Mutations in a minibinder against RutF

The target is FMN reductase (NADH) RutF, from Pseudomonadota.

Target sequence: MSLEVNELVADTRAAMRRLAKSVVILSTSHQGQRLAMAATAVDSLSMEPPSLLACVNRSASIFAAFQAKLPFCVNILARNHEALAQRCGGQVKGEARFAEGDWRERQCIPYLGDAQANIFCANDGEFYYGTHGVFVGRITDVALFGSIEPLIYADARYIGAHLAM

Starting binder sequence: GLEELEKAYQQILAEHGEPDGFGDKADAVAAVKTQIEELIKFLKENPDDPKKQEKAMRLMRKAIAELKDLLSN

Structure prediction before any mutation:
């Protein structure tokens, strides 16, 4: 790799620190094991049909479930879920991620009962680029809870959002 | 020098676990580690070019600082 390419990669990370993103937890079940992973690379895609996209690193523990086209839940986190985001972001692994938080189950899919939203998805398409798969979730059910108080990630840290007046 | 920076890098790796699944953070940590390892290789392969040495050392110091920041948050 040239020094110019090395520097471009670093500059790209610096730029991405400025892109504030909502924090979610992706949750599913695969081969009898519950899986949860904190993520920020999720966004709406279309309303025809209702759909979203989620980008998952090939090295992530949840990737095999996405590659197997299993259904999953997007749990949109509130400000008070920062500790849970840290757990599901690598602080602990596997089933230990479910030891904290209001985890419930719907049709064998774990979901966080007090997330701002639970978006249940069928896995409905994918493509791969570099280190990641990009997965299309076709939305099959939605639950909402509480007020809009999103957990945000920017500049490599968790922040809260404040509603503009 | 290079030996000092390599020690700092290895210390950070020994003190911190690997993030899993948090997209930006896990991806950033992996990318910074790759950069540091490529810079070490580049520095060893270009010992006689002072301009390349200076630029690569500057990039490596920045990458080590970034890795500390990522793993502390």
């Amino acid at each position: 790799m040239s020094l110019e390419v090395n520097e471009l990669v670093a500059d790209t990370r610096a730029a991405m620190r400025r892109l504030a993103k909502s924090v979610v937890i992706l949750s599913t079940s695969h081969q009898g094991q519950r899986l949860a992973m904190a993520a920020t690379a999720v966004d709406s895609l279309s309303m025809e049909p209702p759909s979203l996209l989620a980008c998952v690193n090939r090295s992530a523990s949840i990737f095999a479930a996405f590659q197997a086209k299993l259904p999953f839940c997007v749990n949109i986190l509130a400000r008070n879920h920062e500790a849970l985001a840290q757990r599901c972001g690598g602080q602990v692994k596997g089933e230990a991620r479910f030891a904290e938080g209001d985890w419930r189950e719907r049709q064998c899919i774990p979901y966080l009962g007090d997330a701002q939203a639970n978006i249940f998805c069928a896995n409905d398409g994918e493509f791969y680029y570099g280190t990641h798969g990009v997965f299309v979730g076709r939305i099959t059910d939605v639950a909402l809870f509480g007020s809009i108080e999103p957990l945000i990630y920017a500049d490599a840290r968790y922040i809260g959002a404040h509603l503009a007046m | 020098g290079l030996e000092e920076l390599e020690k700092a890098y290895q210390q950070i790796l020994a003190e911190h676990g690997e993030p899993d699944g948090f997209g930006d953070k896990a991806d950033a940590v992996a990318a910074v580690k790759t950069q540091i390892e490529e810079l070490i290789k580049f520095l060893k392969e270009n010992p006689d070019d002072p301009k390349k040495q200076e630029k690569a050392m500057r990039l490596m110091r920045k990458a080590i600082a970034e890795l500390k920041d990522l793993l502390s948050n």

All structures and binding outcomes here are computed predictions, not measurements.

1. If D20E+K25A is made in the starting binder, does binding suffer? Result: No, predicted binding holds steady. Binder loop residue D20 hydrogen-bonds to target S61 and G90 and forms a salt bridge with R97, while E20 only grazes the target. Those bonds therefore seem dispensable. Binder position 25 hardly reaches target Y153 either way. We keep the starting design.

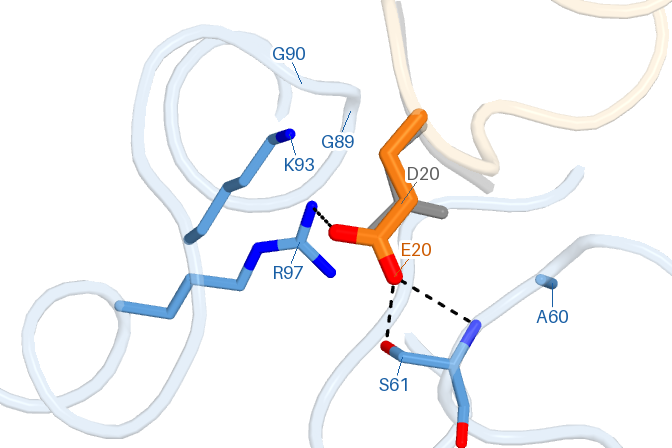
D20E near target S61, G90 and R97, with the old side chain gray, the new one orange and target residues blue. Each close-up shows one of several predicted models, with close polar atoms joined by dashes; the text goes by what most predictions agree on, which may be fewer bonds.

2. Would passing over D24G+A56L mean missing a better binder? Result: No, predicted binding declines. Binder D24, in helix 2, forms a salt bridge with target K21 and a hydrogen bond with T40; binder A56, in helix 3, rests against target L3. The variant cannot be placed reliably. Glycine may forfeit useful bonds, or leucine may crowd the interface.

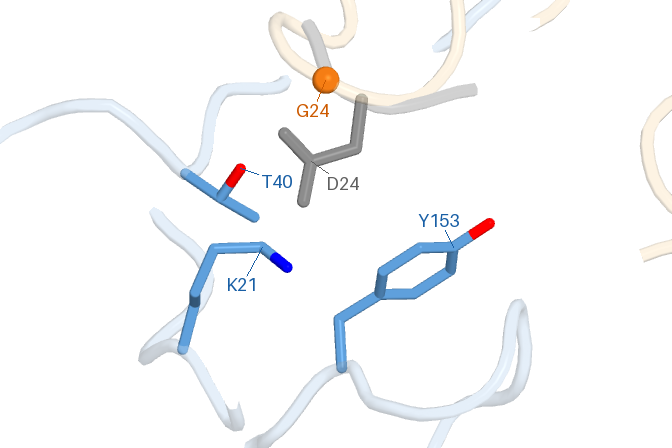
D24G with target K21, T40 and Y153.

3. Is D20S+D27Y a better binder than the best design so far? Result: No, they are predicted to be on par. The binder loses D20's bonds and the hydrogen bonds from D27 to target N57 and H132. It also shifts, and its F22 leaves target A38, A39 and T40. The contacts do not explain why this costs so little.

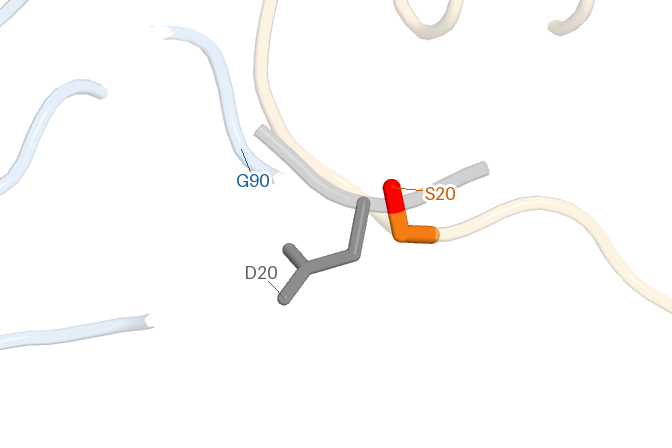
D20S beside target G90, with the old binder laid onto the new pose.

4. Is D20I+F22P likely to strengthen binding? Result: Yes, stronger binding is predicted. Binder I20 trades polar bonds for packing against target Q86 and Q91, while binder P22 keeps phenylalanine's place against target A38, A39, T40, Y153 and Y158. Binder G21 and K25 gain hydrogen bonds to the backbones of target G89 and A156, respectively. Proline may stiffen the loop helpfully, though neither mutation is tested alone. Both carry forward.

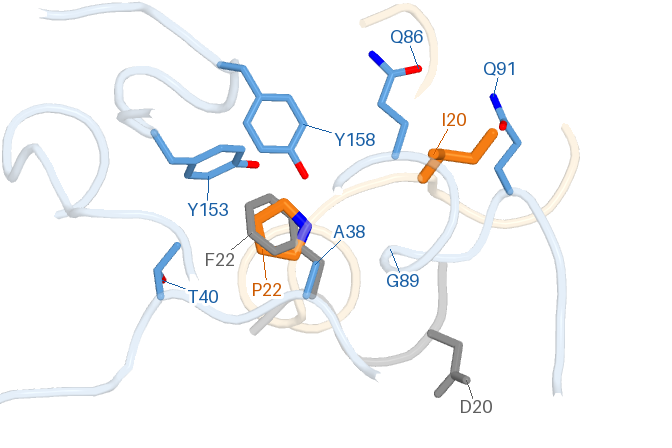
D20I+F22P with target A38, T40, Q86, Q91, Y153 and Y158.

5. Does E66Q make the binder less effective? Result: Yes, it is predicted to be far less effective. Binder E66, in helix 3, forms a salt bridge with target R13, and with glutamine no dependable bound structure emerges. Glutamine is similar in size but neutral, so the negative charge is probably what matters.

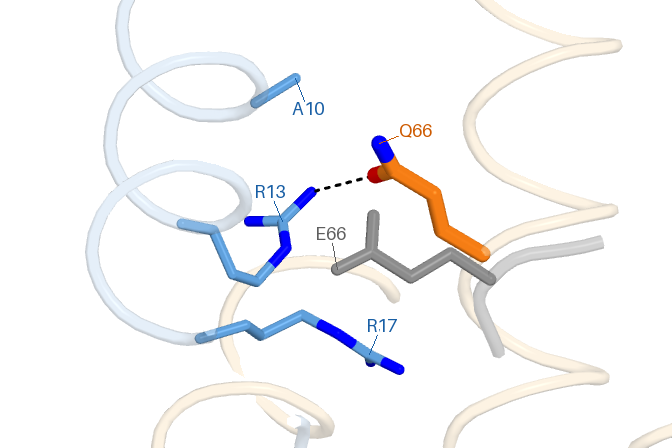
E66Q with target A10, R13 and R17.

6. What does A28M+Q35S do to binding? Result: Predicted binding is enhanced. In binder helix 2, A28 scarcely reaches the target, whereas the longer, flexible M28 lies against target M16 and R17, plausibly filling unused space. Binder S35 still hydrogen-bonds to target R13 and, through its backbone, N6, though binder K25 loses its bond to target A156. The mutations share the credit and carry forward.

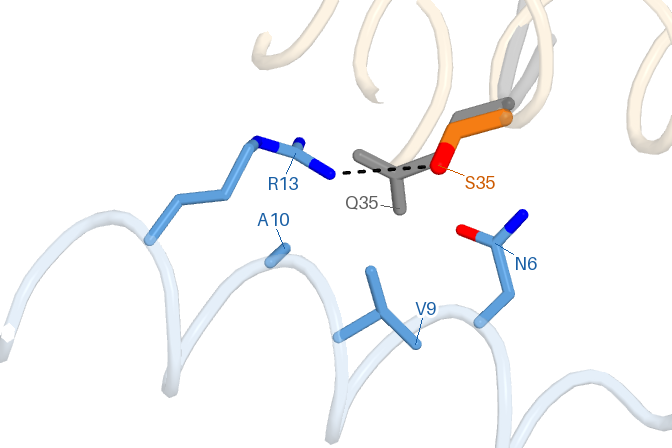
Q35S with target N6, V9, A10 and R13.

7. If we make E38I+N73L, does binding suffer? Result: Yes, predicted binding suffers. Binder I38 meets target M1 as E38 did, and the binder's last residue loses its faint touch on target A156. New contacts elsewhere, including a salt bridge from binder E18 to target K93, leave the decline unexplained.

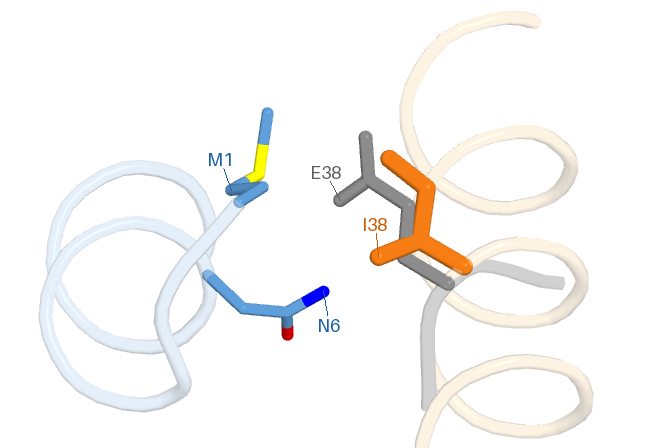
E38I with target M1 and N6.

8. Would skipping D69K cost us a better binder? Result: No, modelled binding declines. Binder D69, in helix 3, pairs with target R17; lysine pairs with target D155 instead, while binder E66 picks up R17. Salt bridges are apparently not interchangeable, and an acid probably suits this arginine-bearing target helix better.

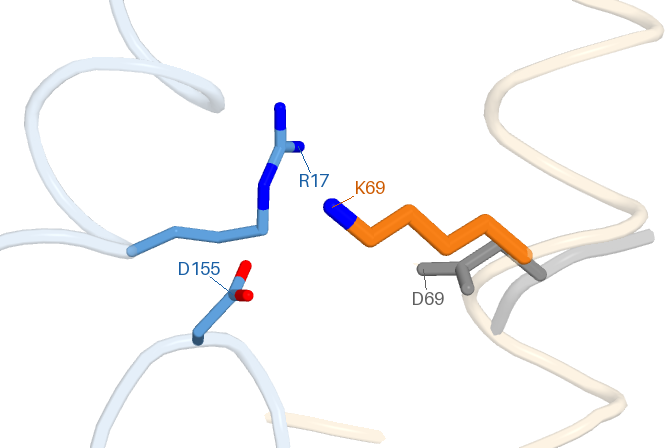
D69K with target R17 and D155.

9. Does G21R+N73L bind better than the best design so far? Result: No, it is predicted to be a far poorer binder. Binder G21 makes a backbone hydrogen bond with target G89, whereas binder N73 only brushes target A156. The variant has no trustworthy placement. Replacing the loop glycine is the likelier cause, but this round cannot separate the mutations.

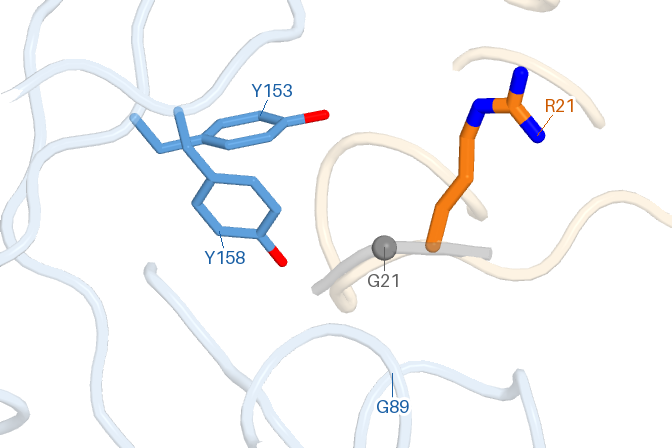
G21R with target G89, Y153 and Y158.

10. Is K55Q+L70P likely to strengthen binding? Result: No, it is expected to weaken it. Binder Q55 still leans on target L3 but lacks lysine's salt bridges to target E4 and E7. Binder position 70 loses its marginal contacts, and binder M28 leaves target R17. Both the lost charge and a helix-disrupting proline in helix 3 could contribute.

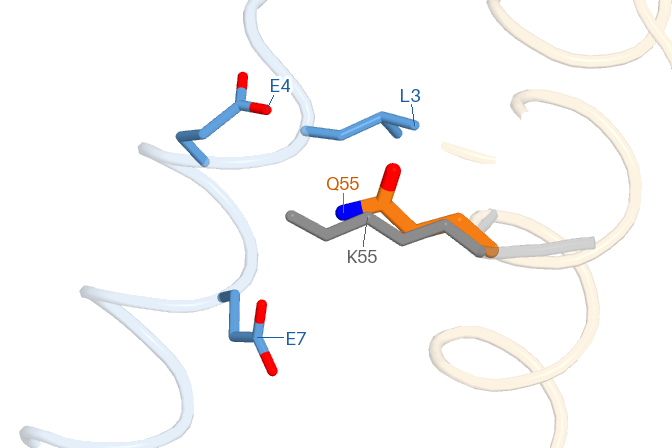
K55Q with target L3, E4 and E7.

11. Does I20F+V32L render the binder less effective? Result: Yes, less effective in the prediction. Binder F20 keeps target Q86 and Q91 and adds G90, while binder L32 stays against target R13. Yet hydrogen bonds from binder D24 to target T40 and from binder S35 to target R13 disappear. The extra bulk may push neighbours out of position.

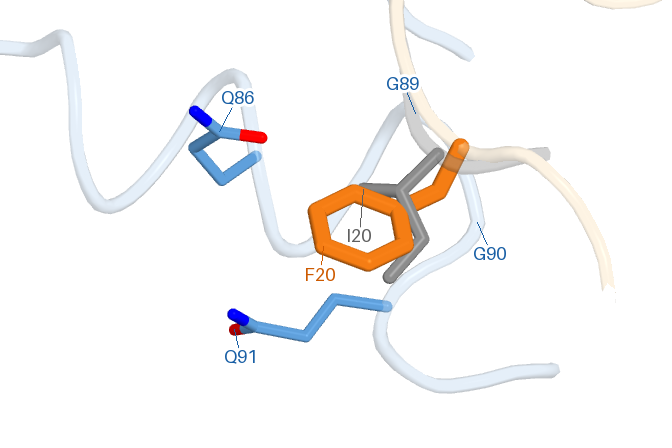
I20F with target Q86, G89, G90 and Q91.

12. How would you sum up the effect of G21V? Result: Greatly reduced predicted binding. The backbone hydrogen bond to target G89 is lost, binder I20 leaves target Q86, and binder P22 leaves target A39 and T40. Glycine probably allows a close approach or backbone shape that branched valine cannot manage.

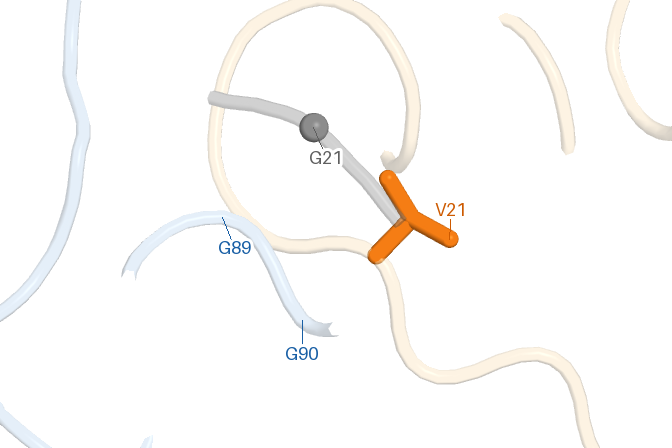
G21V near target G89 and G90, with the old binder laid onto the new pose.

13. If A31S is made, does binding suffer? Result: No, predicted binding actually improves. Binder A31, in helix 2, only skims target R13, while serine hydrogen-bonds to it. A small hydroxyl can accept a bond from arginine with little added bulk, which likely explains the gain. The mutation carries forward.

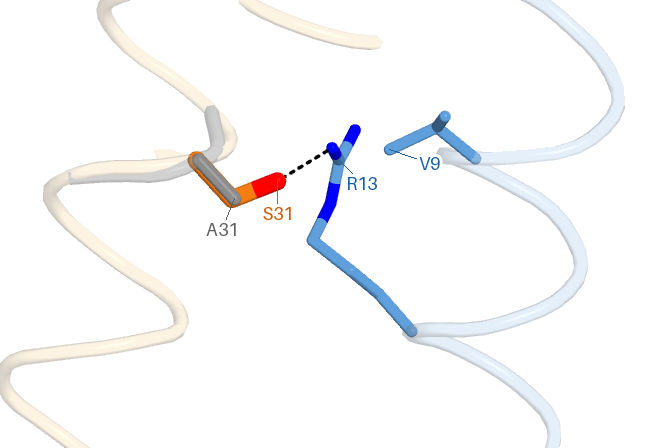
A31S with target V9 and R13.

14. Would leaving out P22N+M28E mean missing a better binder? Result: No, computed binding declines. Binder N22 abandons proline's patch around target A38 and Y153 for a hydrogen bond to the backbone of target S61. Binder E28 replaces packing against target M16 and R17 with a salt bridge to R17. The polar gains seem not to repay the lost packing.

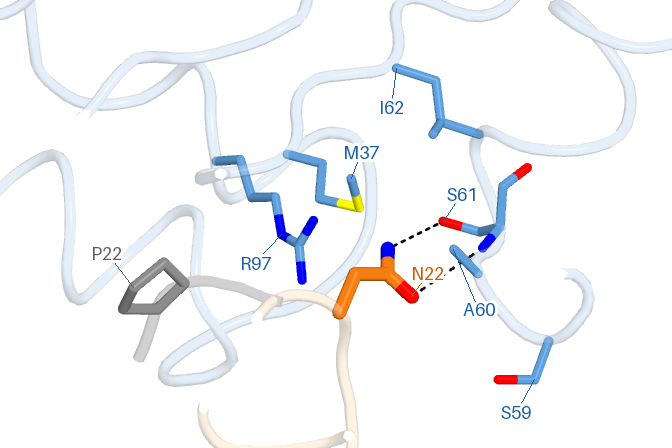
P22N near target M37, S61 and R97, with the old binder laid onto the new pose.

15. Is D27K+E66K better than the best design so far? Result: No, its predicted binding is far poorer. Binder D27 hydrogen-bonds to target N57 and H132, and binder E66 pairs with target R13. With the lysines, the binder's position is uncertain. Repulsion between binder K66 and target R13 would fit round 5, though D27K may contribute.

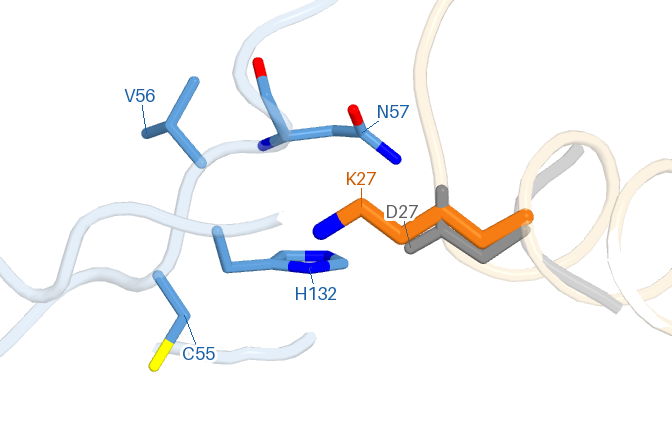
D27K near target N57 and H132, with the variant laid onto the earlier design's pose.

16. Is I20D+E66A likely to strengthen binding? Result: No, much weaker binding is predicted. Binder D20 retains only glancing contact with target Q86 and Q91, and binder A66 loses both packing and the salt bridge with target R13. Round 5 suggests that losing this charge could be enough by itself.

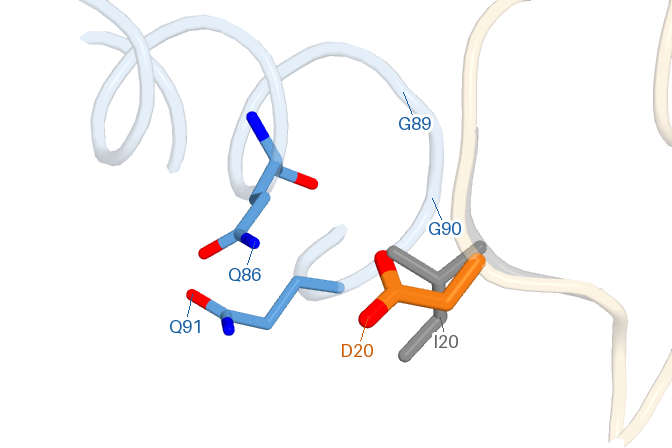
I20D with target Q86, G89, G90 and Q91.

17. What is the consequence of G21S+D24S? Result: Sharply reduced predicted binding. Binder S21 hydrogen-bonds to target G89, but glycine's backbone-to-backbone link is gone. Binder S24 rests against target Y153 without aspartate's bonds to target K21 and T40. Either loss could matter, in keeping with rounds 2 and 12.

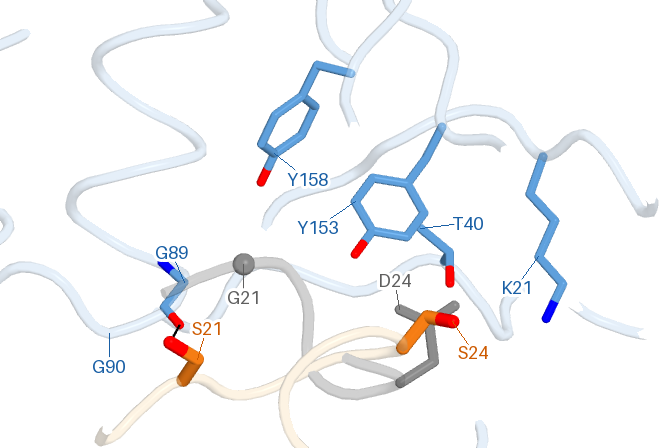
G21S+D24S with target K21, T40, G89 and Y153.

The best design overall comes from round 13 and carries D20I+F22P+A28M+A31S+Q35S. It is predicted to bind far better than the starting binder, with a confidently modelled interface.

Final sequence: GLEELEKAYQQILAEHGEPIGPGDKADMVASVKTSIEELIKFLKENPDDPKKQEKAMRLMRKAIAELKDLLSN

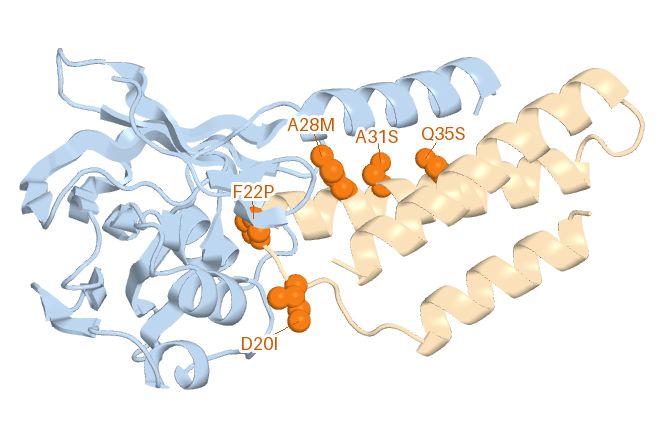
The whole final complex, with the target pale blue, the binder pale orange and side chains that differ from the start as orange spheres.

So what does RutF want from a binder? Single mutations give the clearest evidence: the predictions favor glycine at binder position 21 against target G89, acids at 66 and 69 facing target R13 and R17, and serine at 31 bonding to target R13. Paired mutations suggest packing side chains at binder I20, P22 and M28, a small polar residue at 35, aspartate at 24 for target K21 and T40, and lysine at 55 for target E4 and E7.

The predictions disfavor a side chain at binder position 21, a neutral or positive residue at 66, and a positive one at 69. Less certainly, they disfavor extra bulk at 20 and 32, polar replacements at 22 and 28, and proline at 70.